# A nanobody interface on a gammaproteobacterial thioesterase superfamily protein

## Sequences and site

Target, a thioesterase superfamily protein from Gammaproteobacteria: MAMTENTTDDEFVCAMSVRDYECDMQGVVNNSVYQNYLEHARHEYLKTRGLDFATLTREGIIVVVVRAEIDYLQPLKSGDSIFVTAKPVLEKRIRLVFNQSIRHSATGREHVRARIVTTAVSERGRPYFPESLNVLL

Starting binder, a 112-residue nanobody: EVQLVESGGGLVQAGGSLRLSCVASGILVSKNQMAWYRQPPGNERDWVATIYGGATEYADSVKGRFTVSRDNAKNTLYLQMNSLEPEDTATYYCWDADNDIWGQGTLVTVSS

Residues were numbered sequentially along each chain, without an antibody numbering scheme. The site comprised a strand surface, including target Val13, Ala15, Met16, Ser81, Ile82, Phe83, Thr85 and Arg103, and the loop segments Asp9 to Glu11 and Ser105 to Gly108. The binder's CDR2 lay against the strands, while CDR1, CDR3 and several framework residues contacted the loops and nearby residues.

Every structure and binding outcome described here was computed rather than measured. Each trial was made on, and compared with, the best design at that point, called the template.

## CDR2 against the target's strands

In trial 1, Glu57Gln in CDR2 was predicted to rank above the starting design. The glutamate had rested against target Ser81 and Ser105. Glutamine kept these contacts, added Ala15 and Phe83, and hydrogen bonded to the target backbone at Met16 and Ile82. An amide can both donate and accept hydrogen bonds, whereas a carboxylate only accepts, which probably suited glutamine to this exposed backbone. Binder Trp47 gained contact with target Ser81 and Ser105, while CDR1 lost some with Thr7 and Thr8. The variant became the template.

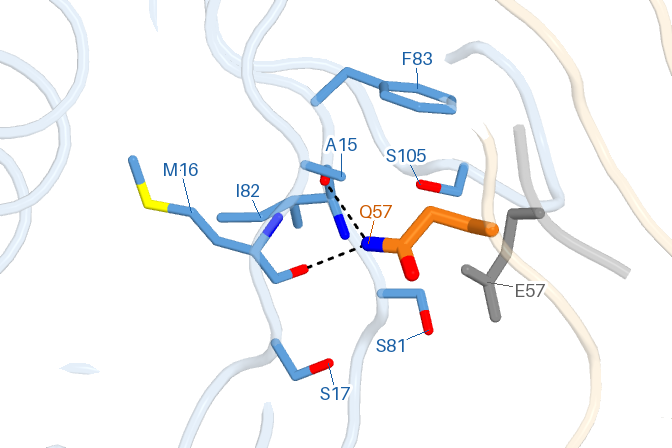
Glu57Gln beside target Met16, Ile82 and Phe83, with the old side chain gray, the new one orange and target residues blue. The close-ups each come from a single predicted structure, whose polar contacts are dashed; the text follows the consensus of the predictions, so the two can differ.

In trial 2, Gly53Ala in CDR2 was expected to leave affinity intact. Glycine had only grazed target Glu11 and Val13, and the added methyl group settled against Val13. This small contact apparently added little, and glycine was retained.

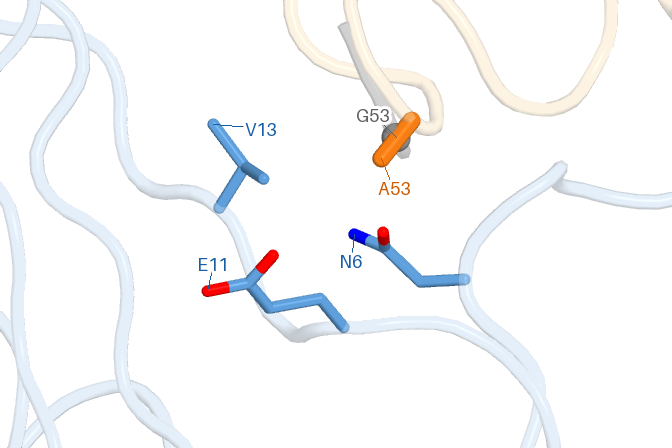
Gly53Ala near target Glu11 and Val13.

For Gln57Asn, in trial 3, predicted binding held steady. The shorter amide lost target Ala15 and the Met16 bond, but kept the bond to the Ile82 backbone and formed another to Ser105. These appeared sufficient, although the template stayed unchanged.

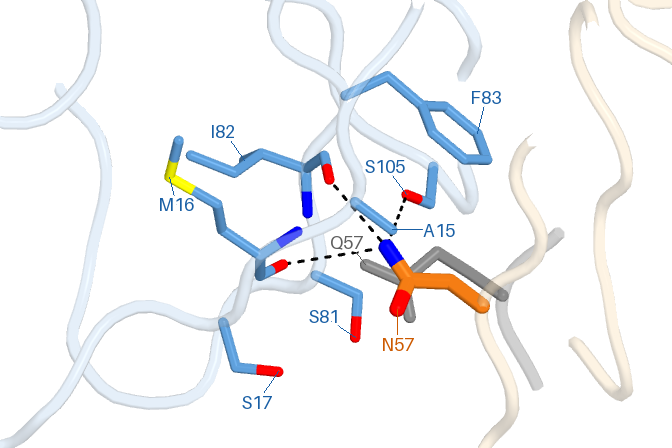
Gln57Asn with target Met16, Ile82 and Ser105.

Trial 4, Gln57Ile, was modelled to fall far below the template. Isoleucine touched only target Phe83 and Ser105, and its hydrocarbon side chain could make neither backbone hydrogen bond. Binder Trp47 also lost target Ser81 and Ser105. A new bond from binder Asn72 to target Asp10 evidently did not compensate.

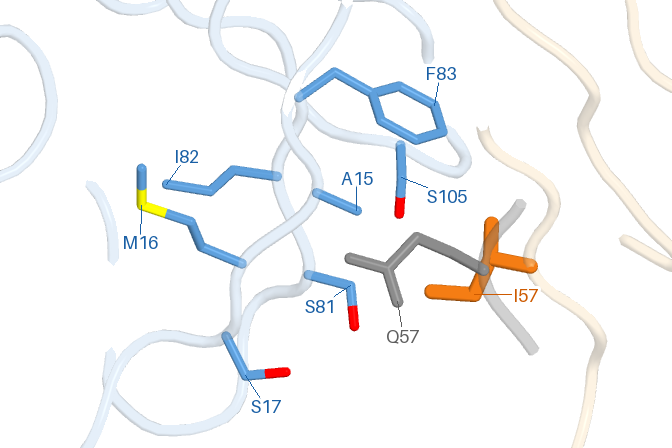
Gln57Ile with target Ile82, Phe83 and Ser105.

## Around target Val13 and Phe83

In trial 5, Tyr52Phe in CDR2 was expected to preserve affinity. Tyrosine had lain against target Val13, Phe83, Thr85 and Arg103 and hydrogen bonded to Arg103. Phenylalanine lost only the hydrogen bond, suggesting that the ring mattered more than the hydroxyl. Tyrosine was kept.

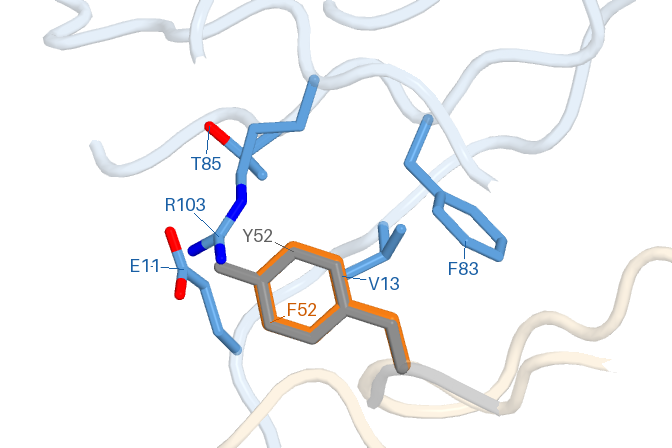
Tyr52Phe among target Val13, Phe83, Thr85 and Arg103.

The binding prediction for Tyr52Arg, in trial 6, was essentially unchanged. Arginine still covered target Val13 and Phe83 and formed a salt bridge with Glu11. However, it lost Thr85 and brought positive charge close to target Arg103, whose salt bridge with binder Asp98 disappeared. Gains and losses plausibly cancelled, and the change was not adopted.

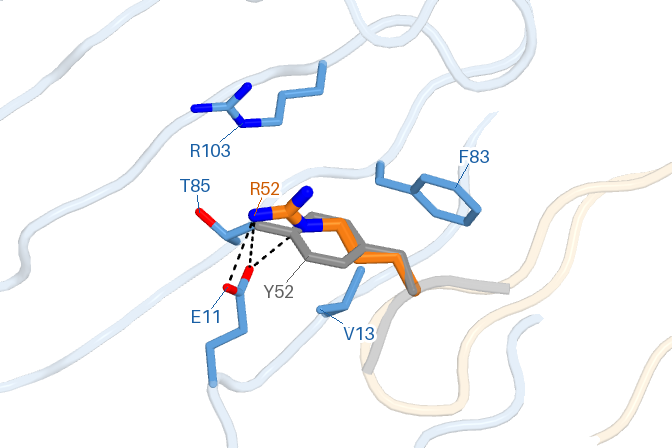
Tyr52Arg with target Glu11, Val13 and Arg103.

Trial 7, Gly53Arg, was computed to be level with the template. Where glycine had made almost no contact, arginine reached target Val13 and formed a salt bridge with Asp9, while binder Tyr52 lost target Thr85. A salt bridge at the rim competes with water and may have been worth little. Glycine again remained.

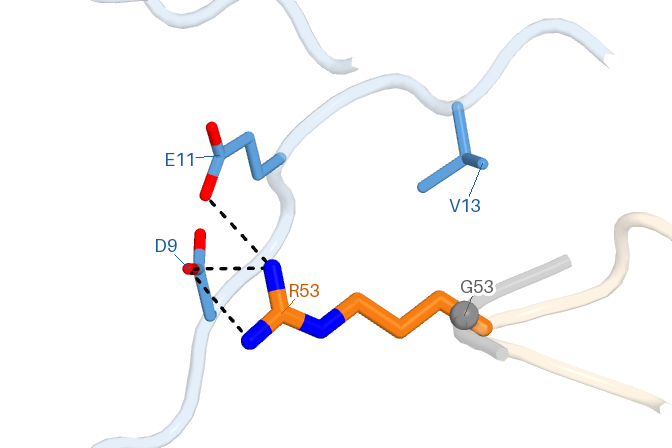
Gly53Arg near target Asp9 and Val13.

In trial 8, Gln57Leu was expected to lower affinity sharply. Leucine retained target Ala15, Phe83 and Ser105 but lost Ser81 and both backbone bonds, and binder Trp47 again lost both target serines. Together with the isoleucine result, this implied that nonpolar contact could not replace hydrogen bonding here.

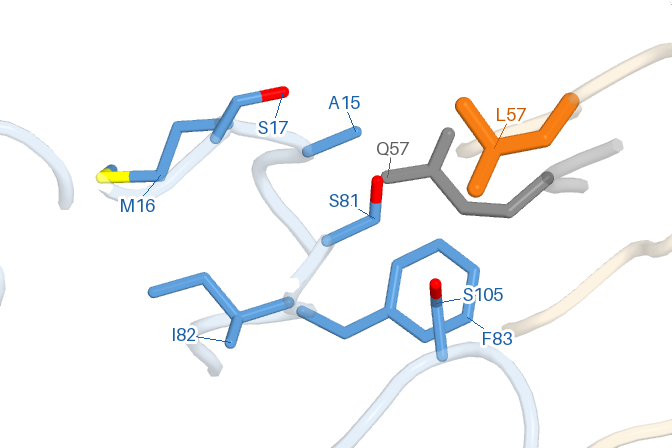
Gln57Leu with target Ala15, Met16, Ile82 and Phe83.

With Tyr52Ile, in trial 9, predicted binding worsened. Isoleucine contacted target Val13 and Phe83 but not Thr85 or Arg103, although binder Gln33 moved against Arg103. The short, branched side chain seemed to offer neither the coverage of a ring nor the compensating salt bridge of arginine.

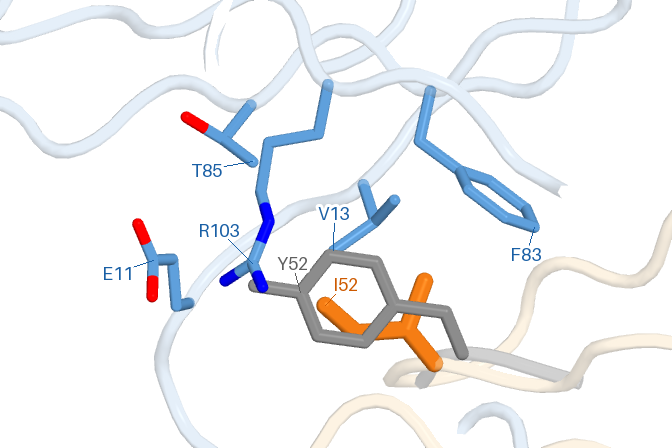
Tyr52Ile with target Val13, Phe83, Thr85 and Arg103.

Trial 10, Gln57Thr, ranked below the template in the prediction. Threonine touched target Ser81, Phe83 and Ser105 and hydrogen bonded to Ser105, but lost Ala15 and both backbone bonds. Binder Trp47 lost target Ser81. Asparagine had bonded to both Ser105 and Ile82 without penalty, so the Ile82 bond was the likely distinction.

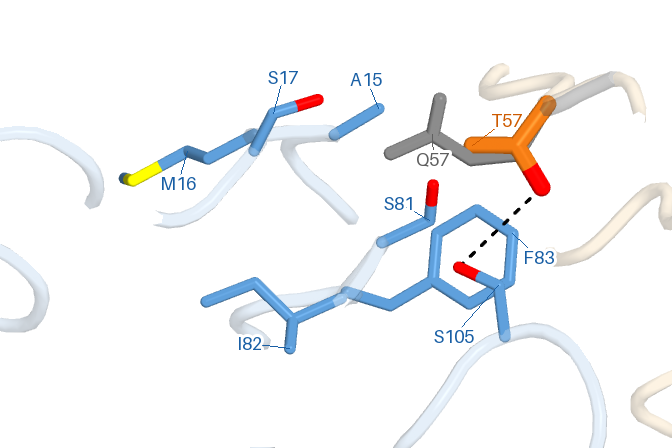
Gln57Thr with target Ser81, Ile82 and Ser105.

In trial 11, Tyr52Arg+Gly53Pro was expected to reduce affinity greatly. No reliable binding arrangement emerged, so new contacts could not be assigned. Arg52 alone had been tolerated, which pointed to proline or to the combination. Proline restricts the backbone and may have distorted CDR2.

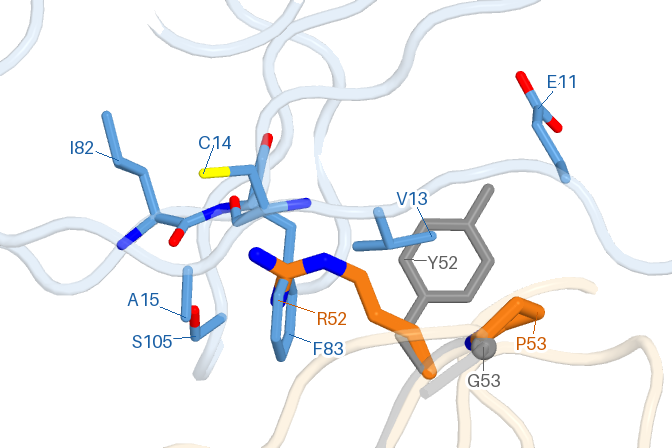
Tyr52Arg+Gly53Pro laid onto the template's pose, near target Glu11, Val13 and Phe83.

## The three CDRs and the surface around target Arg103

For Ser30Asn+Ala97Asp, in CDR1 and CDR3, the prediction in trial 12 was weaker binding. Ser30 had brushed target Asp10, and asparagine made only marginal contact with Thr8 to Asp10. Ala97 had grazed target Gly108, whereas aspartate pressed against it and formed a salt bridge with Arg103. Binder Trp47 lost target Ser81. These contacts did not readily explain the decline, and neither change was tested alone.

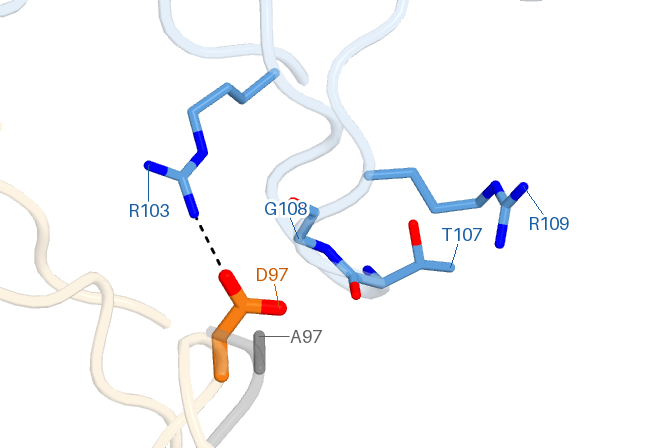
Ala97Asp near target Arg103 and Gly108.

Trial 13, Tyr52Asp, was computed to lie far below the template. The model gave no dependable placement for the binder. Replacing the ring with a short carboxylate would probably have uncovered target Val13 and Phe83 and placed negative charge near Glu11, despite the possible attraction of Arg103.

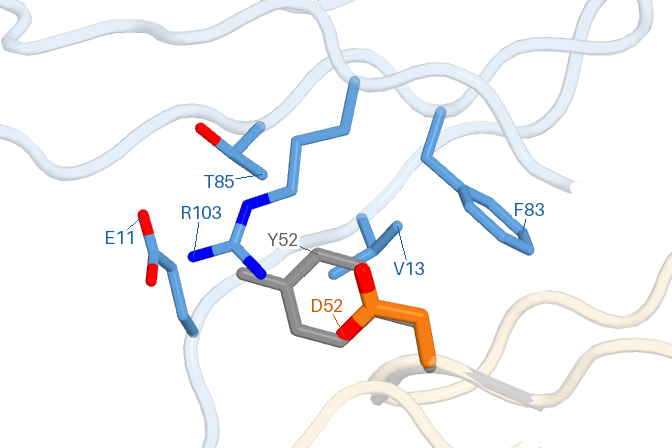
Tyr52Asp laid onto the template's pose, with target Glu11, Val13, Phe83 and Arg103.

In trial 14, Ala55Trp+Thr56Ile in CDR2 was expected to weaken binding greatly. Ala55 had sat against target Val13 and Phe83, with Thr56 scarcely reaching Ala15 and Phe83. Tryptophan added target Met1, Met3, Ala15 and a bond to the Val13 backbone, while Ile56 made a backbone bond with target Ala2. The binder shifted, however, and lost the Trp47 contacts with both target serines and the Tyr52 bond to target Arg103. The added bulk may have displaced it, although the two changes could not be separated.

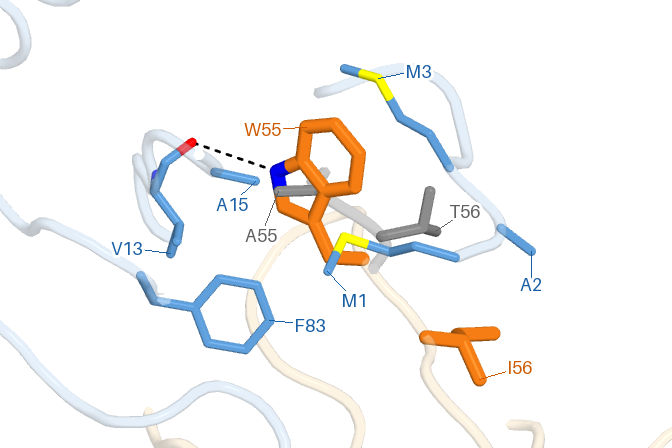
Ala55Trp+Thr56Ile with target Met1, Ala2, Met3, Val13 and Phe83.

With Ser30Arg+Gln33Met in CDR1, in trial 15, predicted binding improved. Arg30, like serine, only skimmed target Asp10. Gln33 had contacted target Phe83 and bonded to the backbone of His104 and Ser105. Methionine gave up those bonds and lay against Phe83, Arg103 and Gly108, while binder Trp47 lost target Ser81. Broader packing by the flexible, nonpolar methionine was a plausible cause, but so was attraction between Arg30 and the acidic target loop, and neither change was isolated. Both were carried into the template.

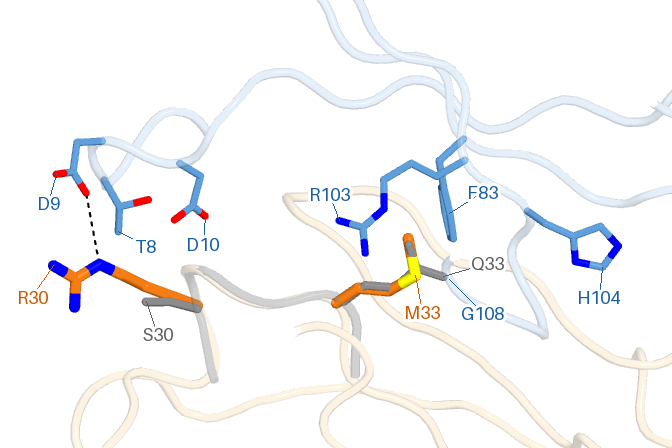
Ser30Arg+Gln33Met with target Asp10, Phe83, Arg103 and Gly108.

Trial 16, Thr50Asn+Tyr52Leu in CDR2, was predicted to rank far below this template. Asn50 preserved threonine's contact with target Phe83 and its bond to the Ser105 backbone. Tyr52 had by now bonded to both target Glu11 and Arg103, whereas leucine touched only Val13 and Phe83. Binder Trp47 lost target Ser105. The reduced coverage resembled that of Ile52, although Asn50 may also have contributed.

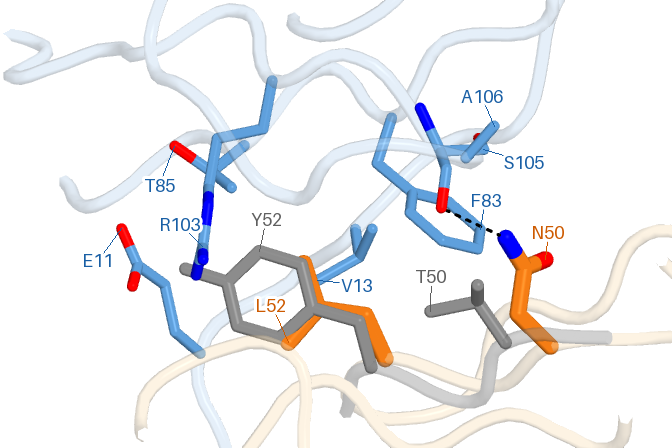
Thr50Asn+Tyr52Leu with target Val13, Phe83, Arg103 and Ser105.

## The interface as a whole

The best design came from trial 15 and carried Ser30Arg+Gln33Met+Glu57Gln. It was predicted to bind far better than the starting nanobody, with a confidently modelled interface.

Final sequence: EVQLVESGGGLVQAGGSLRLSCVASGILVRKNMMAWYRQPPGNERDWVATIYGGATQYADSVKGRFTVSRDNAKNTLYLQMNSLEPEDTATYYCWDADNDIWGQGTLVTVSS

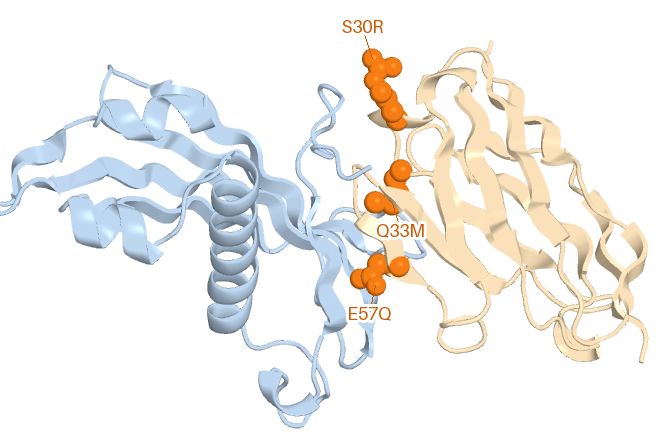
The final complex, with the target pale blue, the binder pale orange and side chains that differ from the start shown as orange spheres.

The predictions favored a binder that enclosed target Phe83 with residues 33, 50, 52, 55 and 57. Position 57 called for an amide able to bond to the target's Ile82 backbone, either glutamine or asparagine. Position 52 called for an aromatic ring spanning target Val13 to Arg103, with arginine a tolerated alternative. Met33 was favored together with Arg30, while position 53 accepted alanine or arginine without gain. Supporting contacts, never varied, came from binder Tyr37, Trp47 and Trp95 on target Ser105 to Thr107, and from the salt bridge between binder Asp98 and target Arg103.

The predictions disfavored glutamate, threonine and especially isoleucine or leucine at 57, and isoleucine or aspartate at 52. They also disfavored the pairs Arg52 with Pro53, Trp55 with Ile56, Asn50 with Leu52, and Asn30 with Asp97. No variant that added a salt bridge improved predicted binding, and the clearest preferences were for backbone hydrogen bonding at 57 and broad coverage of the strand surface at 52.